# Mutational variants of a helical minibinder against an Imm50 immunity protein

The target site mixes three kinds of chemistry in a small area. Acidic side chains lie close to a patch of greasy and aromatic ones, and an arginine sits at its edge. A binder has to answer the acids with positive charge, the arginine with negative charge, and the greasy patch with nonpolar surface, all from the same few helical turns. The target is Immunity protein 50 from Flavobacterium terrigena, and the binder is a 77-residue minibinder.

Target sequence: MLAPKNIGNSFYMIEEILNRYESFSDSLISKICYERSNQNDGKIEVFIRCMNAYNDYQFESIKLVLTDVIEFRLIENNPFSALVVNSALLIKQDDFIIIDFFPDIFNEGLKLNSESDFMIRAKGINYQVLK

Starting binder sequence: DEDDRRDDSDREEEREKMLKRFRGMLDEFSDSDDEDFDFMIDFLKNMVDNFPELDDEEIRALRLMLRALLKKYYRQQ

Predicted structure:
């Protein structure tokens, strides 16, 4: 019998995403979609071209889906280029998930950036490989 | 004793991963028809081919150049 979906799925999904795509290092965000309706609290889809560490670092396109969005920050500072991710911070905090595509970088790791140009706080995350 | 070998092994492992990543970036451009890209791709391929001889600053510069070329490539798609 499998573990209950809601309790274990987001933790395993976070680790899978981080390990497979190595924190989205050297990735390119090409499209961001936000949708809210009376039937859900909010959904953000992030379209990313990223290297798959499990496939010889070959680039592939994925759709990262954040569900039940609590808050997000998106600021376009460079309109002439695609968003390039150095490393993303993806963590679980209490009952929600935070992804920060422009975290503070220190010798000992990544930390949330209070002035990040792109961060999402949500209750769920999954991804779908495109093409 | 064994510490020096372990330190060298850790550095070599990190460099091997970085080389794999750089090859992945080069492969992303590999189907470009743009003649402006040909010179830059050949230059960067040569740097990646000489990767063991690069110091840390050269590796950092190579990564930045590869990322800049990726940005340019994607703007043309």

Structures and outcomes here are computed, not measured: the effect of each mutation is inferred from how a structure prediction model rates the interface. Whether any of these designs binds in reality is unknown.

In the starting design, helices 1 and 3 of the binder make the contacts. On helix 1, Lys17 and Arg21 pair with the target acids Glu22 and Asp26, Lys20 lies against target Tyr57, Met25 reaches target Met51 and Phe59, and Glu28 pairs with target Arg49. On helix 3, Arg63 and Arg67 pair with target Asp26, Leu70 and Tyr74 cover target Leu28, Lys71 lies on target Val84, and Arg75 reaches the loop at target Phe80. This design is the first baseline. Each variant adds two mutations to the current baseline, so its outcome belongs to the pair.

Variant 1. Predicted affinity of the binder for the target following Glu28 to Gly and Arg67 to Lys, with the baseline as reference, decreases by a large margin. The baseline stays. Glu28 had paired with target Arg49 and lain on target Phe59, while Arg67 had paired with target Asp26. The variant gives no trustworthy pose, so its new contacts cannot be read. Glycine has no side chain with which to replace the contacts of Glu28, which may contribute.

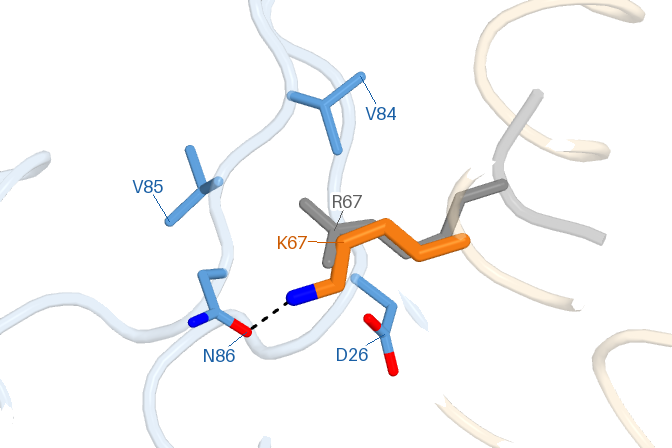
Arg67 to Lys near target Asp26, Val84, Val85 and Asn86, with the old side chain in gray, the new one in orange and the target's residues in blue. Dashes in these pictures mark polar contacts in a single prediction; the text follows the consensus of the predictions, so the two can differ.

Variant 2. Bearing the Arg63 to Lys and Leu70 to Ile substitutions, the binder is predicted to bind the target less strongly. The baseline is kept. Arg63 had a salt bridge with target Asp26, but Lys63 holds no lasting contact. Leu70 had packed on target Leu28 and Phe59, and Ile70 only grazes target Asp26 and Leu28. Positive charge alone is apparently not enough to hold the contact at position 63.

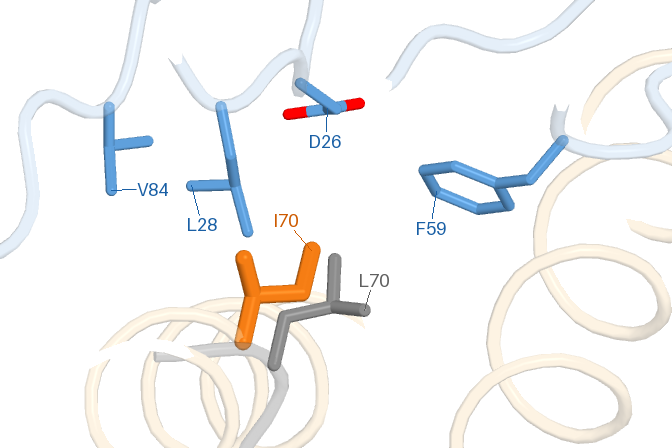
Leu70 to Ile near target Asp26, Leu28, Phe59 and Val84.

Variant 3. It would seem that Arg21 to His with Arg63 to Asn leaves predicted affinity for the target much lower. The baseline is unchanged. Arg21 had been the busiest residue on helix 1, pairing with target Glu22 and Asp26, hydrogen-bonding to the backbone of target Ser25 and packing on target Met51 and Tyr57. Arg63 had also paired with Asp26. The model does not settle on a pose for the variant. A likely factor is the loss of positive charge facing the two acids.

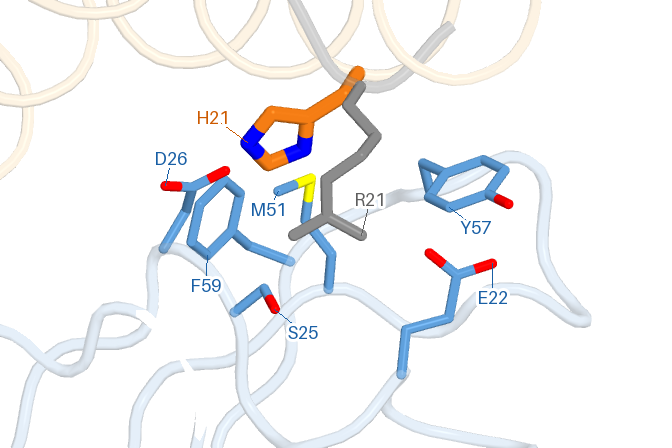
Arg21 to His, laid onto the earlier design's pose, near target Glu22, Ser25, Asp26, Met51, Tyr57 and Phe59.

Variant 4. Here's the takeaway for Glu28 to Arg plus Arg63 to Pro: predicted binding deteriorates badly. The baseline carries on. The salt bridges from Glu28 to target Arg49 and from Arg63 to target Asp26 are both at stake, and no reliable arrangement replaces them. Arg28 would probably repel target Arg49, since both are positively charged.

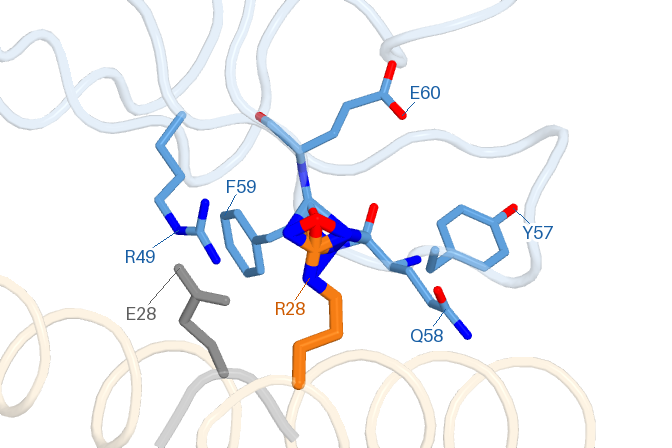
Glu28 to Arg near target Arg49, Tyr57, Gln58, Phe59 and Glu60.

Variant 5. Predicted affinity following Arg67 to Leu and Leu70 to Asp, relative to the baseline, falls sharply. The baseline holds. Arg67 had paired with target Asp26, and Leu70 had packed on target Leu28 and Phe59. The new pose is too uncertain to interpret. The swap plausibly puts each chemistry in the wrong place, with a greasy side chain by the acid and an acid by the greasy patch.

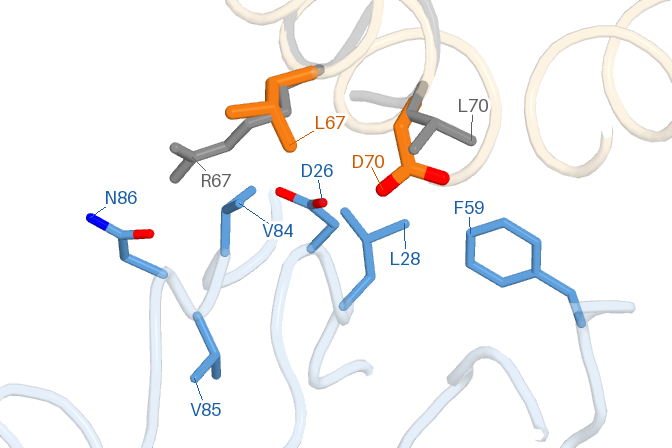
Arg67 to Leu and Leu70 to Asp, laid onto the earlier design's pose, near target Asp26, Leu28, Phe59, Val84, Val85 and Asn86.

Variant 6. With Lys20 to Met and Glu28 to Trp in place, the binder is predicted to bind far less strongly. The baseline remains. Met20 still packs on target Tyr57, as Lys20 did. Trp28 covers target Leu28, Arg49 and Phe59, and binder Tyr74 gains contact with target Ala82, but the salt bridge to Arg49 is gone. The added contact area apparently does not make up for that lost charge pairing.

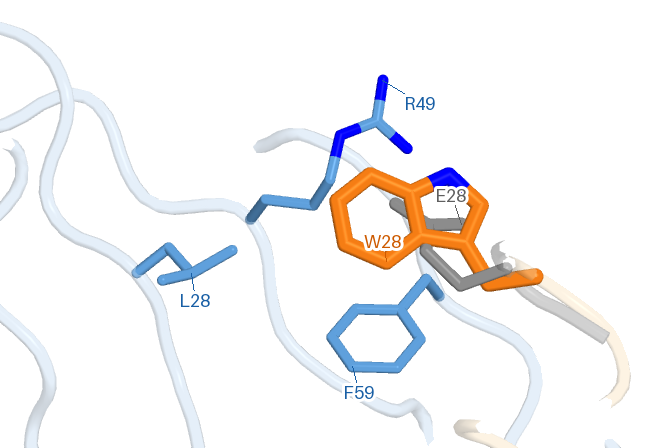
Glu28 to Trp near target Leu28, Arg49 and Phe59.

Variant 7. It would seem that Gly24 to Tyr with Arg67 to Asn leaves predicted affinity much lower. The baseline is retained. Gly24 had only brushed target Tyr57 and Phe59, while Arg67 had paired with target Asp26. No dependable pose emerges. Tyrosine may be too bulky for a position where the helix runs this close to the target.

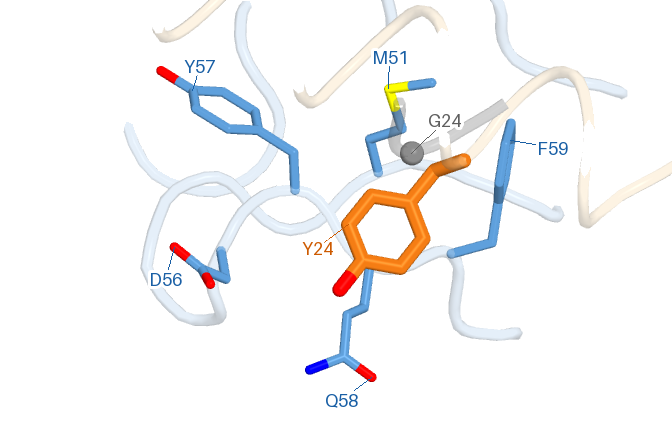
Gly24 to Tyr near target Met51, Asp56, Tyr57, Gln58 and Phe59.

Variant 8. The takeaway for Glu28 to Asp together with Tyr74 to Lys is that predicted binding deteriorates greatly. The baseline stands. Glu28 had paired with target Arg49, and Tyr74 had packed on target Leu28 and on that same arginine. The variant's contacts cannot be assigned with confidence. Lys74 would bring a second positive charge towards Arg49, a probable source of repulsion.

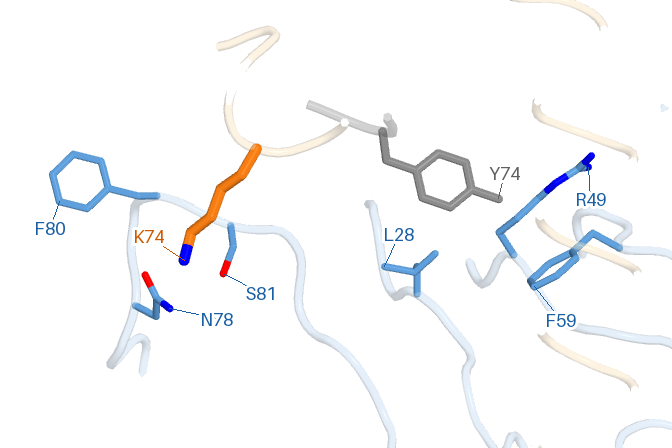
Tyr74 to Lys, laid onto the earlier design's pose, near target Leu28, Arg49, Phe59, Asn78, Phe80 and Ser81.

Variant 9. Predicted affinity following Lys20 to Phe and Glu28 to Leu, with the baseline as reference, decreases. The baseline is not replaced. Phe20 keeps the packing on target Tyr57, and Leu28 of the binder keeps the packing on target Phe59. The salt bridge to target Arg49 disappears, and binder Leu70 loses its contact with Phe59. The unpaired charge on Arg49 is the likeliest cost.

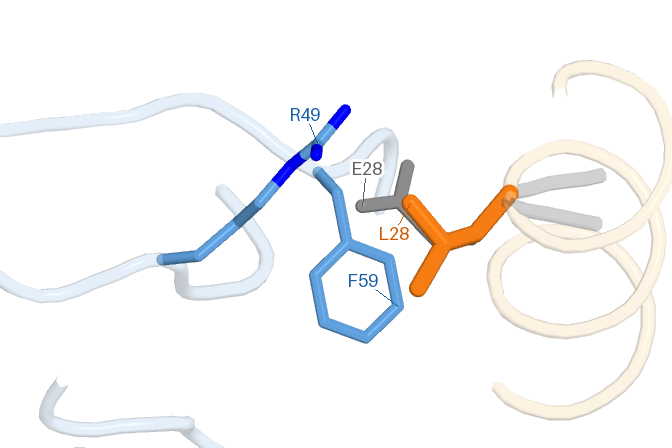
Glu28 to Leu near target Arg49 and Phe59.

Variant 10. Bearing Arg63 to Gln and Leu70 to Lys, the binder is predicted to bind less strongly. The baseline persists. Gln63 makes no steady contact. Lys70 forms a salt bridge with target Asp26, but the pose shifts and Arg67 loses its own. Lys20 gains a salt bridge with target Asp56 and Tyr74 packs on target Val84, while Arg21 loses its bond to the Ser25 backbone and Met25 its contact with Asp26. Lys70 perhaps competes with Arg67 for the same acid.

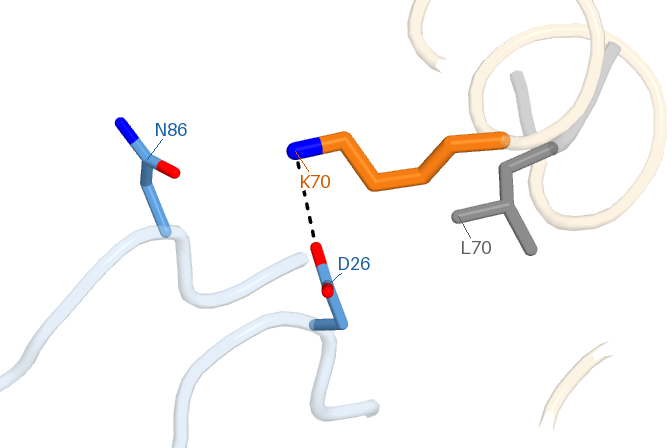
Leu70 to Lys, with the old binder laid onto the new pose, near target Asp26 and Asn86.

Variant 11. It would seem that Glu28 to Asp with Arg67 to Gln leaves predicted affinity lower. The baseline is untouched. Asp28 keeps both the salt bridge with target Arg49 and the packing on target Phe59. Gln67 hydrogen-bonds to target Asp26 and Asn86 and packs on target Val84, and Arg63 gains a bond to the Asn86 backbone. What goes missing is the charge pairing between position 67 and Asp26, which neutral glutamine cannot supply.

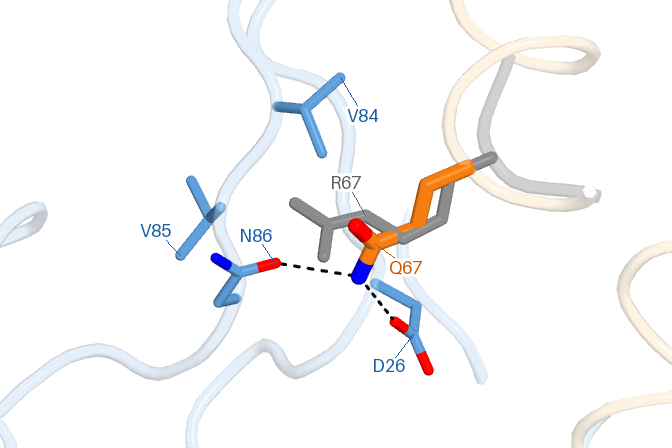
Arg67 to Gln near target Asp26, Val84, Val85 and Asn86.

Variant 12. For Asp27 to Glu plus Leu70 to Tyr, the takeaway is a steep predicted loss of binding. The baseline continues. Asp27 had only touched target Gln58 lightly, and Glu27 holds nothing steady. Tyr70 packs on target Leu28 and Phe59 just as Leu70 did, and Arg75 gains contacts at target Pro79. These contacts do not explain the size of the drop.

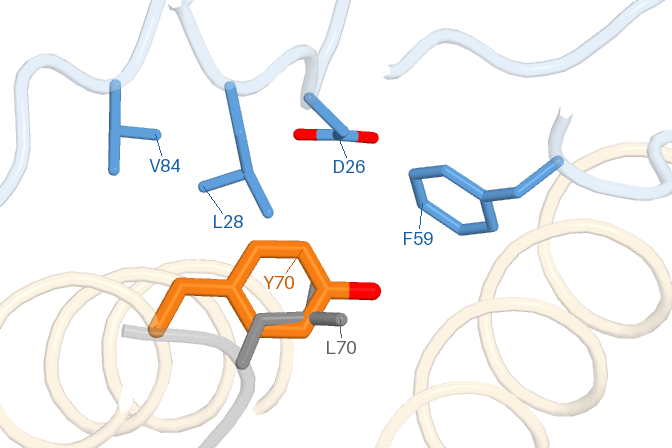
Leu70 to Tyr near target Asp26, Leu28, Phe59 and Val84.

Variant 13. Predicted affinity following Lys71 to Ile and Tyr74 to Ala, relative to the baseline, increases. Both mutations are carried forward into a new baseline. Ile71 barely meets target Val84, where Lys71 had packed, and Ala74 keeps target Leu28 but gives up Arg49. Leu70 trades target Phe59 for Asp26 and Val84, Tyr73 now packs on target Leu28, and Arg63 loses its salt bridge with Asp26. The smaller side chain at 74 may let its neighbors settle against the target.

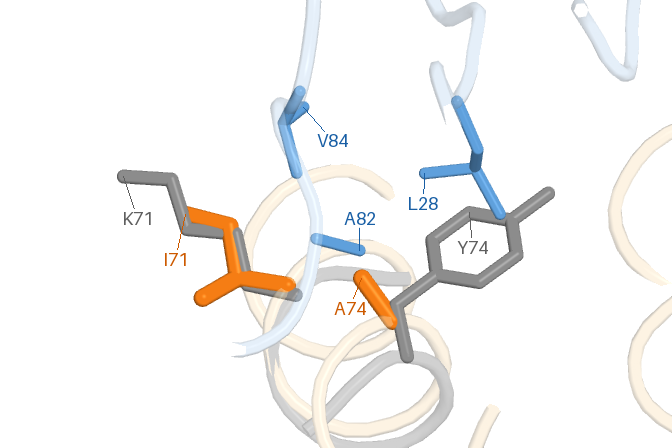
Tyr74 to Ala and Lys71 to Ile, with the old binder laid onto the new pose, near target Leu28, Ala82 and Val84.

Variant 14. Bearing Lys20 to Glu and Arg67 to His, the binder is predicted to bind much less strongly. The baseline from variant 13 stays. Lys20 had by now paired with target Asp56. Glu20 keeps only the packing on target Tyr57, and its negative charge probably repels that acid. His67 replaces a salt bridge with a hydrogen bond to target Asp26, and also packs on target Val84. Arg63 regains Asp26, but Leu70 loses Asp26 and Val84 and returns to Phe59.

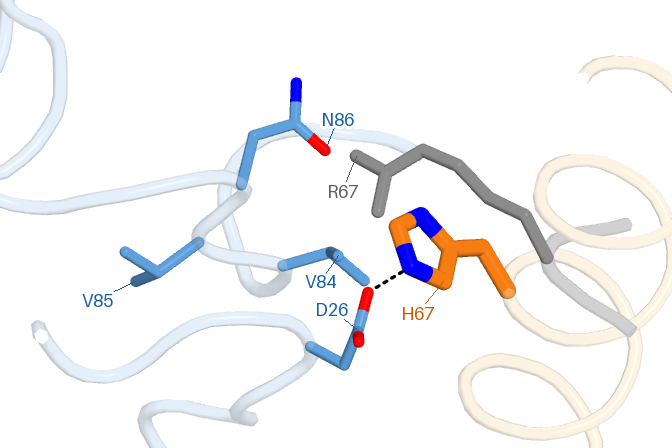
Arg67 to His near target Asp26, Val84, Val85 and Asn86.

Variant 15. It would seem that Arg21 to Gln with Arg67 to Ser leaves predicted affinity lower. The baseline does not move. Gln21 still packs on target Met51 and Tyr57 but loses the salt bridges with target Glu22 and Asp26 and the bond to the Ser25 backbone. Ser67 has no steady contact. Two positive charges facing the acids are gone, a plausible cause.

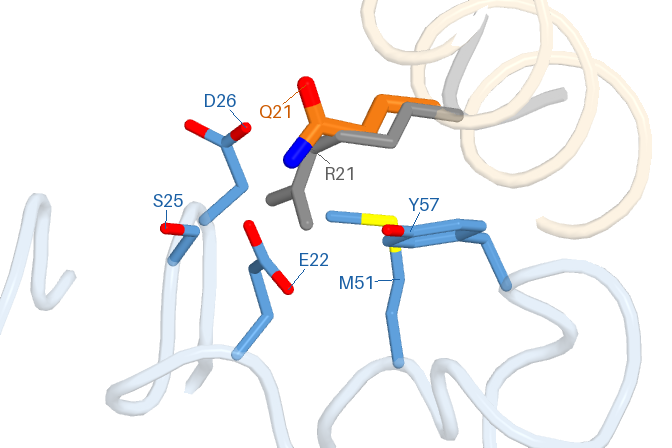
Arg21 to Gln near target Glu22, Ser25, Asp26, Met51 and Tyr57.

Variant 16. The takeaway for Glu28 to Ile and Leu70 to Lys: predicted binding deteriorates severely. The baseline survives. Glu28 had paired with target Arg49, and Leu70 had packed on target Asp26, Leu28 and Val84. The variant has no well-defined pose. Isoleucine cannot pair with Arg49, which may be part of the cost.

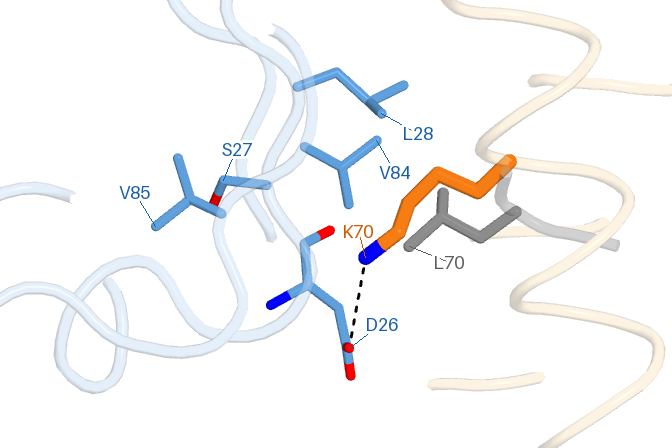
Leu70 to Lys near target Asp26, Ser27, Leu28, Val84 and Val85.

Variant 17. Predicted affinity following Gly24 to Ser and Arg63 to Tyr, with the baseline as reference, increases. Both mutations join the baseline. Gly24 had barely met target Tyr57 and Phe59, whereas Ser24 hydrogen-bonds to the backbone of Tyr57. Arg63 had been left with only a faint contact to target Asp26, and Tyr63 both packs on it and hydrogen-bonds to it. Serine is probably small enough to add a polar contact without crowding the helix.

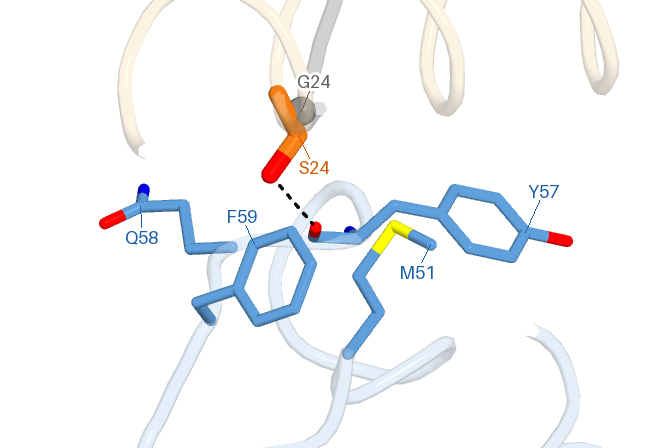
Gly24 to Ser near target Met51, Tyr57, Gln58 and Phe59.

Variant 18. With Arg67 to Met and Ala74 to Leu, the binder is predicted to bind far less strongly. The baseline from variant 17 is kept. Arg67 had paired with target Asp26 and hydrogen-bonded to target Asn86, and Met67 merely packs on Asp26. Ala74 had shared a backbone-to-backbone hydrogen bond with target Ala82, which is lost as Leu74 packs on target Leu28. Leu70 and Ile71 shift their packing, and Tyr73 leaves Leu28. Uncharged methionine leaves Asp26 without its partner, a likely penalty.

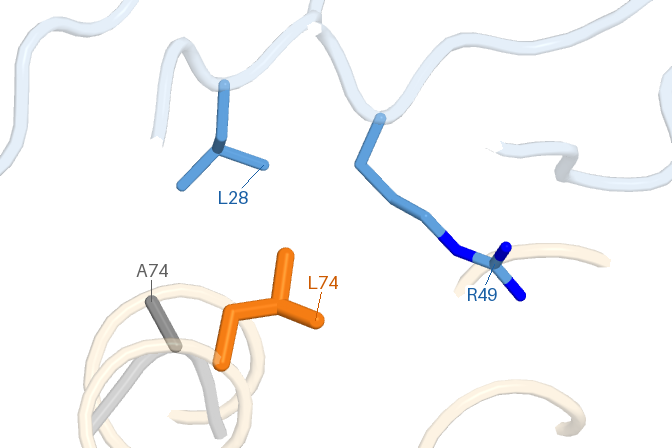
Ala74 to Leu, with the old binder laid onto the new pose, near target Leu28 and Arg49.

Variant 19. It would seem that Arg21 to Thr with Tyr73 to Val leaves predicted affinity much lower. The baseline is again unchanged. Arg21 had held target Glu22, Asp26 and the Ser25 backbone, and Tyr73 had packed on target Leu28. No credible pose is found. Threonine is short and uncharged, so it probably cannot answer the acids.

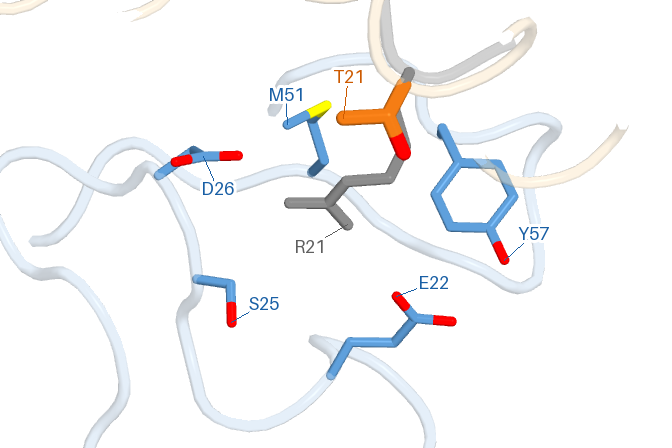
Arg21 to Thr, laid onto the earlier design's pose, near target Glu22, Ser25, Asp26, Met51 and Tyr57.

The best design is therefore the baseline from variant 17, which carries Gly24 to Ser, Arg63 to Tyr, Lys71 to Ile and Tyr74 to Ala. It is predicted to bind far more strongly than the starting design, with a confident interface.

Final binder sequence: DEDDRRDDSDREEEREKMLKRFRSMLDEFSDSDDEDFDFMIDFLKNMVDNFPELDDEEIRALYLMLRALLIKYARQQ

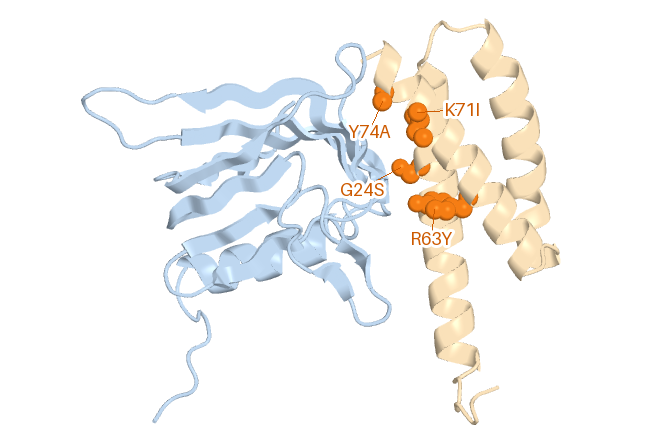
The whole final complex, with the target in pale blue, the binder in pale orange and the side chains that differ from the start as orange spheres.

What this target wants, as far as the predictions show, is charge placed precisely around a nonpolar center. They favor arginine at positions 21 and 67, facing target Glu22 and Asp26; every replacement tried at either falls behind, though always alongside a second mutation. They favor glutamate at 28, opposite target Arg49. Even aspartate, which can keep the same contacts, appears only in weaker variants, but its partner mutations may be to blame. Lysine at 20 suits target Asp56 and Tyr57, and nonpolar or acidic substitutes there come out worse in their pairs.

Leucine at 70 is the favored nonpolar anchor, with isoleucine, tyrosine, lysine and aspartate all found in losing pairs. Small residues look best where the helices run close to the target, with serine at 24 and alanine at 74. At 63, tyrosine does well beside Asp26 once the pose has shifted. The predictions advise against removing positive charge near the acids, placing positive charge by Arg49, and adding bulk at 24 or 74. Since mutations came in pairs, each of these preferences is a lead to test singly, not a settled rule.